The starting design is an 85-residue minibinder that lays its second helix against a largely helical surface on the pyrin domain of zebrafish caspase a. Every structure and every change in binding described here is a computed prediction, with nothing measured.

The target sequence is: HLQDALSNIGADNLRRFQSRLGDRKQEPRVRKSTIEKLKDEIDLVDLLVNTFTSDAVSVTVDILRGIKCNAVAE

The binder starts as: SLEALLRRLRRRLEREKRQGRRELPRFIREHRRTRSEGDFPFEYSMLKLVFVALIRHTERRIRAVRAAMHGGGAAAVAAALNNNN

Folding the sequences together gives this model.
Amino acid sequence: HLQDALSNIGADNLRRFQSRLGDRKQEPRVRKSTIEKLKDEIDLVDLLVNTFTSDAVSVTVDILRGIKCNAVAE
Amino acid sequence: SLEALLRRLRRRLEREKRQGRRELPRFIREHRRTRSEGDFPFEYSMLKLVFVALIRHTERRIRAVRAAMHGGGAAAVAAALNNNN
């Protein structure tokens, strides 16, 4: 069913996003322990906005591009 | 000053709205052009949610600053300044 497929795809992508977020070297940094407590993308978005404020969009784009680059490496 | 902060927040809000109006359609067009270069439902959802949350956060700050300017006490001023979490 479509909803099940979207849930599966979202979980993998959410994990990849979280991993790249925790691996960032640039300030402000987010601790991996904080990231591991996030339950869903809504919590992640709140974290991004609260942490990066006006930079939240650019950080999100950077991380999404990183996930995309891994797919291209094949 | 509160006036300076209000001007900064209004500029930030307009920038955020412009960014959303520009970047979301661009993201859709790039996905269609490049086909399958990612999980579009997840990517679009994340980007859209970030824009909405950012805009709402800035709007809340603007309202708090205006309230502080129009007779709020020290608590209102503190809330306006601290709302930048």
């Amino acid at each position: 069913h479509l909803q099940d497929a979207l849930s599966n795809i979202g979980a993998d992508n959410l994990r990849r996003f979280q991993s790249r977020l925790g691996d960032r070297k640039q300030e402000p940094r987010v601790r991996k322990s904080t990231i591991e407590k996030l339950k869903d993308e809504i919590d992640l978005v709140d974290l991004l906005v609260n942490t990066f404020t006006s930079d939240a969009v650019s950080v999100t784009v950077d991380i999404l591009r990183g996930i995309k680059c891994n797919a291209v490496a094949e | 000053s509160l006036e300076a902060l209000l001007r900064r927040l209004r500029r930030r809000l307009e920038r955020e709205k412009r960014q959303g109006r520009r970047e979301l359609p661009r993201f859709i067009r790039e996905h269609r052009r490049t086909r399958s270069e990612g999980d579009f439902p997840f990517e679009y959802s994340m980007l859209k949610l970030v824009f909405v949350a950012l805009i709402r956060h800035t709007e809340r700050r603007i309202r708090a600053v205006r309230a502080a300017m129009h007779g709020g006490g020290a608590a209102a001023v503190a809330a306006a300044l601290n709302n930048n979490n």

Binder Phe42, Met46 and Val50 cover a hydrophobic patch that includes target Phe17, Val45, Val57 and Leu64. At one end, binder Asp39 hydrogen-bonds to target Asn13; at the other, binder His57 rests on target Val49. Each round mutates the best design so far, which we call the parent sequence.

We begin with M46F, at a methionine touching target Phe17, Glu41, Leu44 and Val45. Under this mutation, predicted binding is essentially unaffected. The ring also reaches target Leu48 and Thr60, but binder Phe42 loses target Phe17 and Leu64, so gains and losses may cancel.

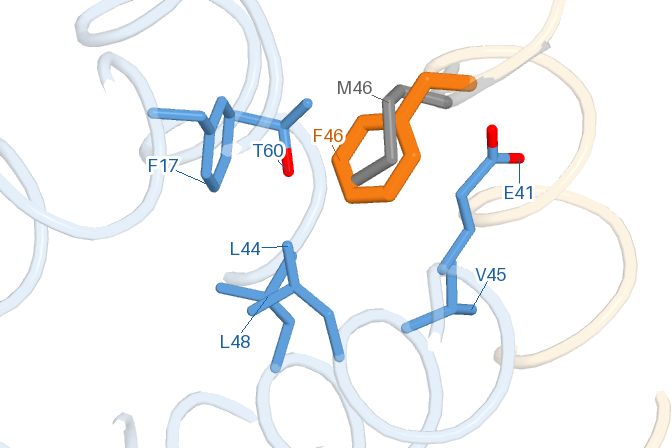
M46F, with the old side chain gray, the new one orange, and target residues including Phe17, Leu48 and Thr60 blue. Here and below, any dashes link polar atoms that lie close in one sampled model; the description keeps to bonds found in a majority of the models.

Next, T34S changes a first-helix threonine that grazes target Lys68. Set against the parent sequence, the variant is modelled as an equivalent binder. Serine grazes the same lysine, suggesting that threonine's methyl group contributes little.

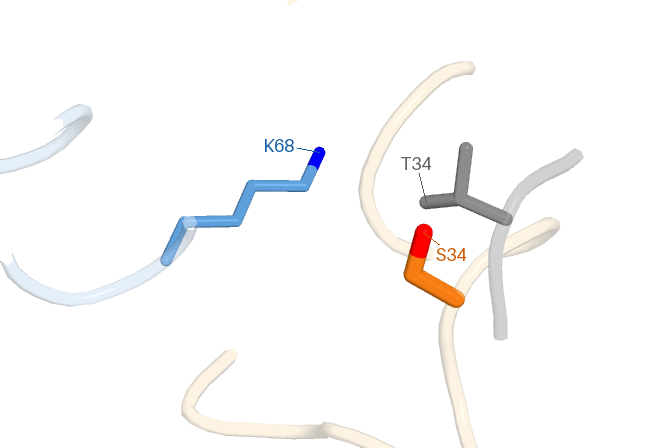
T34S beside target Lys68, with the old binder laid onto the new pose.

L2Y+T34S+G72A combines that mutation with changes at first-helix Leu2 and loop Gly72, neither in steady contact with the target. The computed outcome is flat for binding. Binder Ser34 now hydrogen-bonds to target Lys68, but such a peripheral bond may do little more than replace one to water.

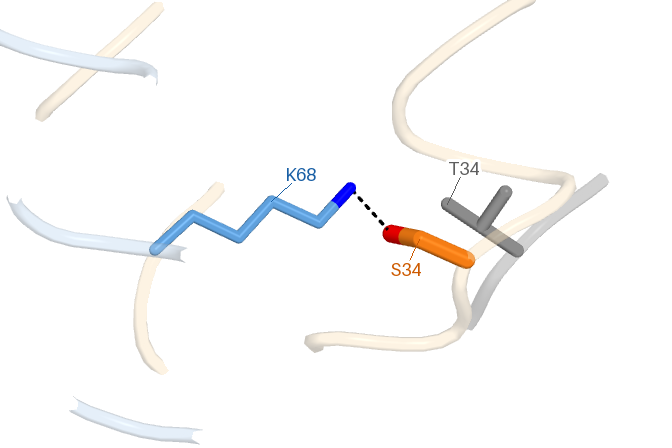
T34S in the triple mutant, with target Lys68.

F27Y adds a hydroxyl to a first-helix ring with no lasting target contact. The variant is predicted to bind about as well as the parent sequence. Tyrosine only brushes target Leu64, probably too lightly to matter.

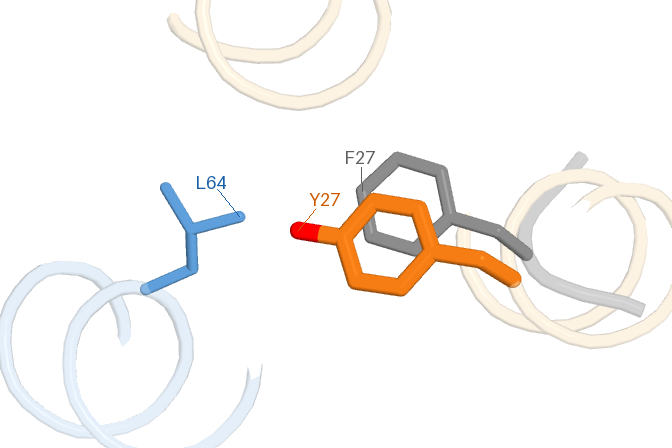
F27Y with target Leu64.

In E23D+L49S+H57Q, binder Glu23 has no steady partner, Leu49 touches target Val45, and His57 touches target Val49. The variant is expected to be as good a binder as the parent sequence. Serine keeps the leucine's contact, while glutamine bonds to the backbone of target Val49 and reaches Thr53. Contacts lost elsewhere may offset this. The parent sequence is still the starting design.

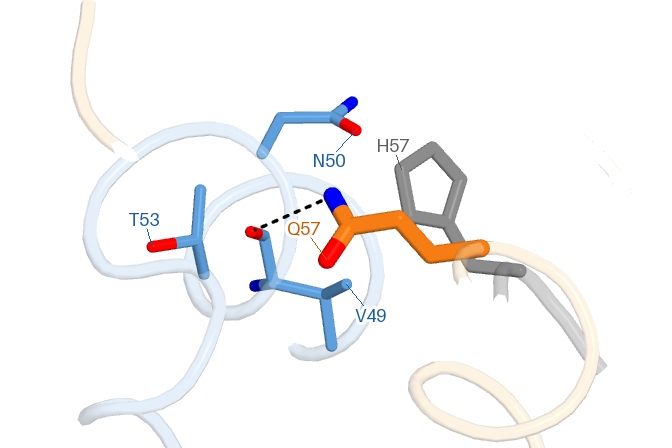
H57Q with target Val49, Asn50 and Thr53.

Now L49R replaces that same second-helix leucine lying against target Val45. Predicted binding improves, and the mutation is carried forward. Arginine keeps the contact and forms a salt bridge with target Glu41. It likely suits this spot because its hydrocarbon stem can cover the valine while its charged tip meets the acid.

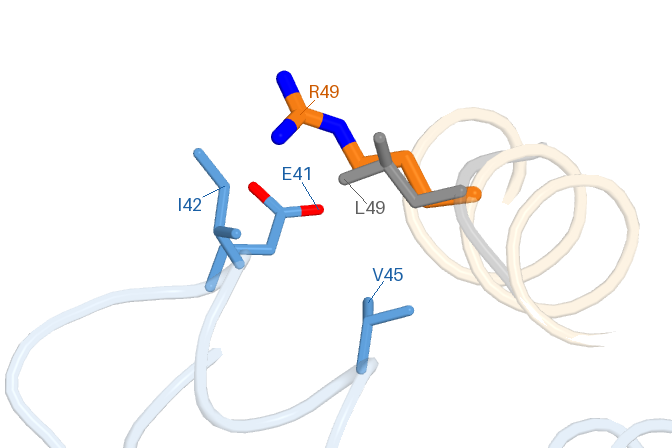
L49R with target Glu41, Ile42 and Val45.

M46I returns to the methionine nestled among target Phe17, Glu41, Leu44 and Val45. Under this mutation, modelled binding is slightly worse. Isoleucine keeps target Phe17 and Glu41 but loses Leu44 and Val45; its shorter, branched shape probably reaches less far into the patch.

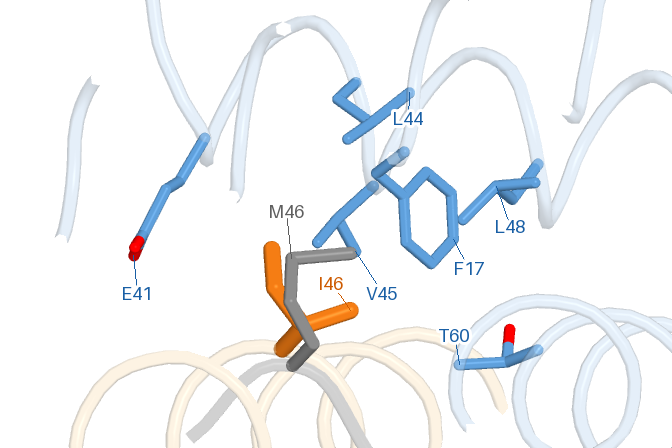
M46I with target residues including Phe17, Glu41, Leu44 and Val45.

M46F+H57R changes that methionine together with the histidine on target Val49. Set against the parent sequence, this is a stronger predicted binder, and both mutations are kept. Phenylalanine again extends to target Leu48 and Thr60, while arginine retains target Val49 and hydrogen-bonds to Asn50. The earlier tie for M46F hints that arginine matters, though this round cannot separate the two.

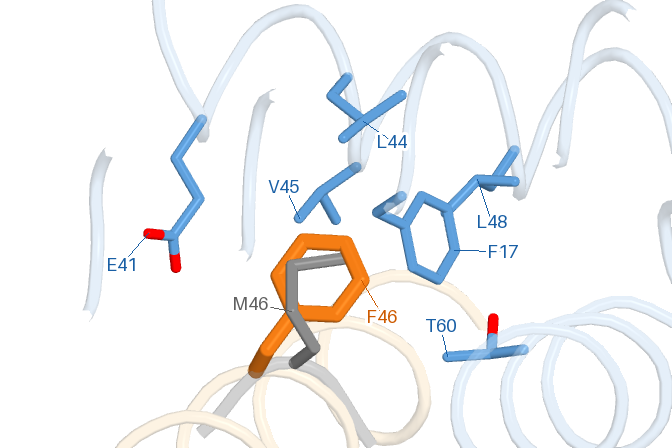
M46F in the double mutant, with target residues including Phe17, Leu48 and Thr60.

Then comes Q19S+L47M+L54M. Binder Gln19 skims target Ser54, Leu47 meets target Thr60 and Val61, and Leu54 lies against target Val49, Thr53 and Ser54. The computed outcome is flat, so the parent sequence stays. Binder Met47 touches target Val61 and Leu64, and Met54 touches target Ser54 and Val57, apparently trading one set of contacts for a comparable one. Binder Arg57 loses its bond to target Asn50 without a net cost.

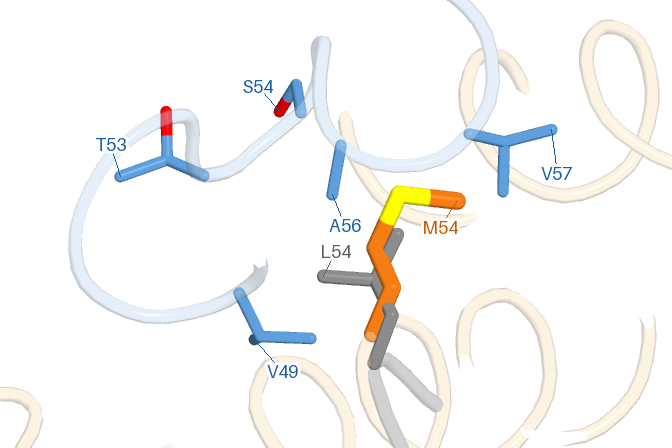
L54M with target residues including Val49, Ser54 and Val57.

F51I+L54Y alters the same Leu54 of the binder and nearby Phe51, which leans on target Val57. Versus the parent sequence, this is predicted to be by far the weaker binder. Both new side chains keep their predecessors' partners, but binder Glu16 and Glu23 lose hydrogen bonds to target Ser54 and Ser58. The changed shapes may disturb how the first helix sits; neither mutation can be blamed alone.

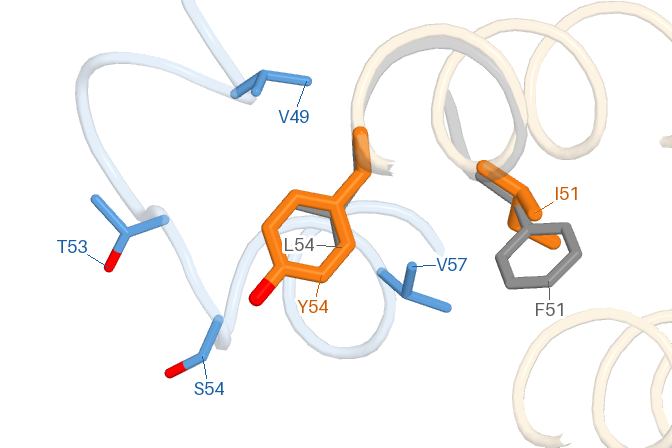
F51I+L54Y with target Val49, Thr53, Ser54 and Val57.

R57W replaces the arginine that touches target Val49 and bonds to Asn50. In the prediction, the variant is a far worse binder than the parent sequence. Tryptophan keeps both interactions, so local contacts do not explain the drop. The same first-helix hydrogen bonds disappear, perhaps because a bulky, rigid ring is hard to accommodate here.

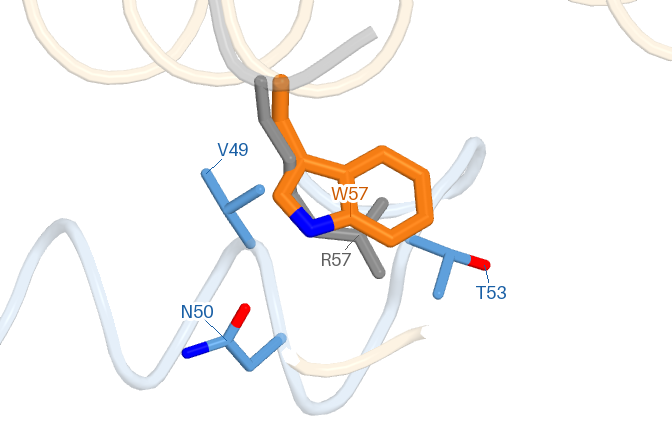
R57W with target Val49, Asn50 and Thr53.

In L2Y+H31G+P41V, binder His31 in the first helix touches target Lys68, while binder Leu2 and Pro41 currently have no steady partners. Computed binding improves slightly, and all three mutations join the parent sequence. None of the new residues holds a target contact. Binder Arg35 gains a bond to the backbone of target Leu64, so the benefit may be indirect, and its source is unresolved.

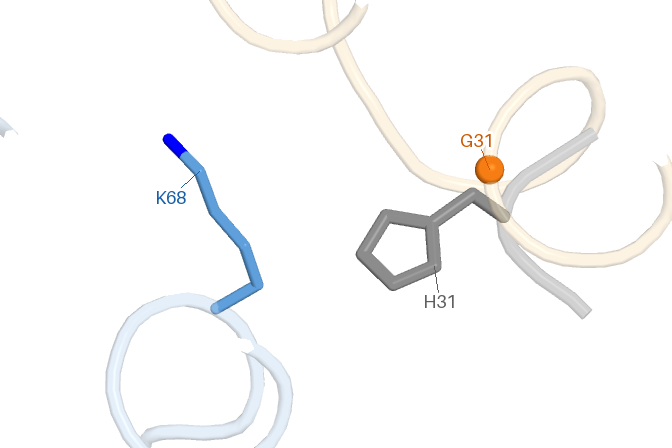
H31G with target Lys68.

F46M takes out the ring that spans the patch from target Phe17 to Leu48 and Thr60. Under this reversal, predicted binding is about the same, and phenylalanine stays. Methionine gives up target Leu48 and Thr60 but holds the rest, which appears to be enough. That points further toward H57R as the source of the earlier paired gain.

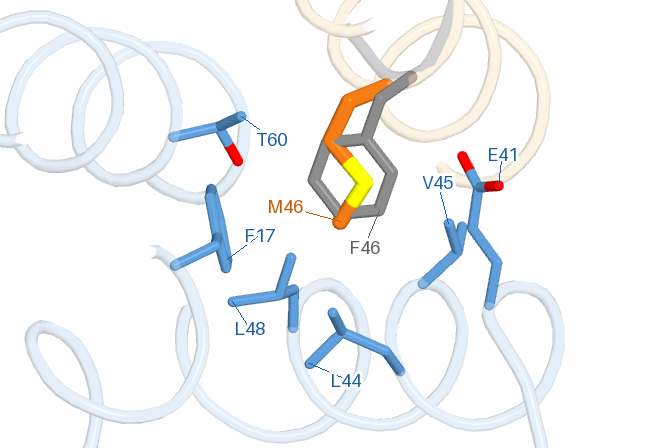
F46M with target residues including Phe17, Val45, Leu48 and Thr60.

E43I changes a second-helix glutamate lying against target Leu64. Set against the parent sequence, the variant is modelled as equivalent and is not kept. Isoleucine touches the same leucine, suggesting that this contact needs some hydrocarbon but no particular charge.

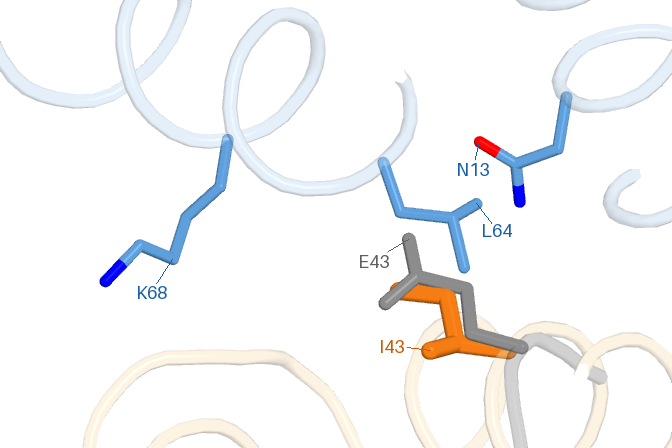
E43I with target Asn13, Leu64 and Lys68.

E43H+F46S changes that glutamate along with the ring in the hydrophobic patch. The computed outcome is strongly negative for binding. Histidine still touches target Leu64, whereas serine trades all the ring's packing for a hydrogen bond to target Glu41. Leaving the patch unfilled is a plausible cause, although neither mutation is tested alone.

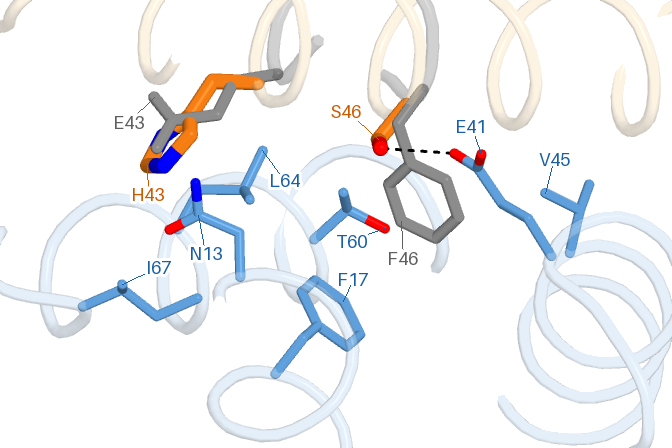
E43H+F46S with target residues including Phe17, Glu41, Val45 and Leu64.

I28V trims a first-helix isoleucine that has no steady contact with the target. Versus the parent sequence, the variant is predicted to be the slightly stronger binder, and we carry it forward. Valine makes no steady contact either, and the contacts offer no explanation for the gain.

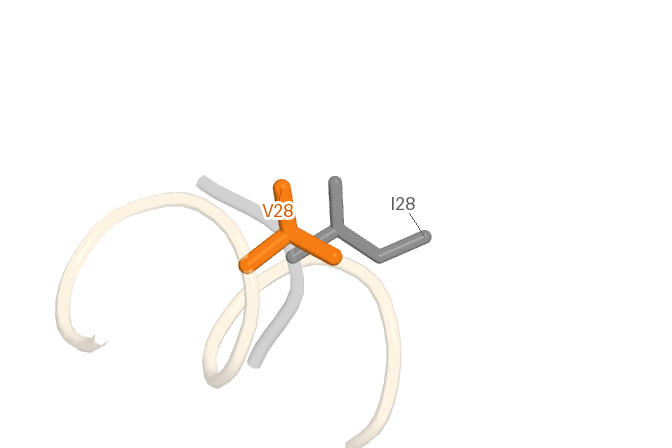
I28V, with no target residue close enough to be drawn.

In T34S+F46M+R49A, binder Thr34 has no steady partner, Phe46 fills the hydrophobic patch, and Arg49 pairs with target Glu41. The variant is expected to be a worse binder than the parent sequence. Methionine covers less of the patch, alanine touches target Val45 with no salt bridge, and the pose shifts. Since T34S and F46M are each neutral alone, losing the arginine is the likeliest cause, though the shift complicates that reading.

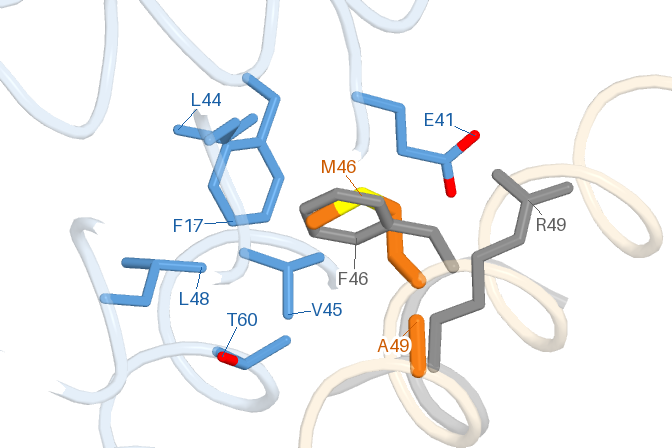
F46M+R49A with target residues including Phe17, Glu41 and Val45.

The best design overall therefore carries L2Y+I28V+H31G+P41V+M46F+L49R+H57R. It is predicted to bind far better than the start, with moderate confidence in the modelled interface.

Its sequence is: SYEALLRRLRRRLEREKRQGRRELPRFVREGRRTRSEGDFVFEYSFLKRVFVALIRRTERRIRAVRAAMHGGGAAAVAAALNNNN

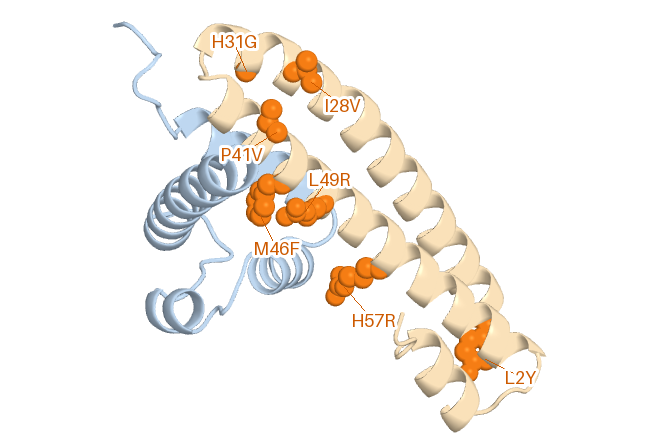
The whole final complex, with the target pale blue, the binder pale orange, and side chains that differ from the start as orange spheres.

So what does this target want? The predictions favor a helix with a hydrophobic center and polar partners around its rim. Binder position 46 does best with a nonpolar side chain of good reach, either phenylalanine or methionine, against target Phe17, Leu44 and Val45. Binder Phe42, Leu47, Val50, Phe51 and Leu54 supply the surrounding packing. Arginine is favored at binder position 49, opposite target Glu41, and, on less direct evidence, at 57, beside target Val49 and Asn50. Binder positions 34 and 43 tolerate the single mutations tried.

The predictions argue against shortening the side chain at binder position 46, giving up the salt bridge at 49, placing tryptophan at 57, or combining isoleucine at 51 with tyrosine at 54. Extra contacts alone often leave predicted binding unchanged, so the priority is to keep the hydrophobic patch filled and its neighboring acid paired.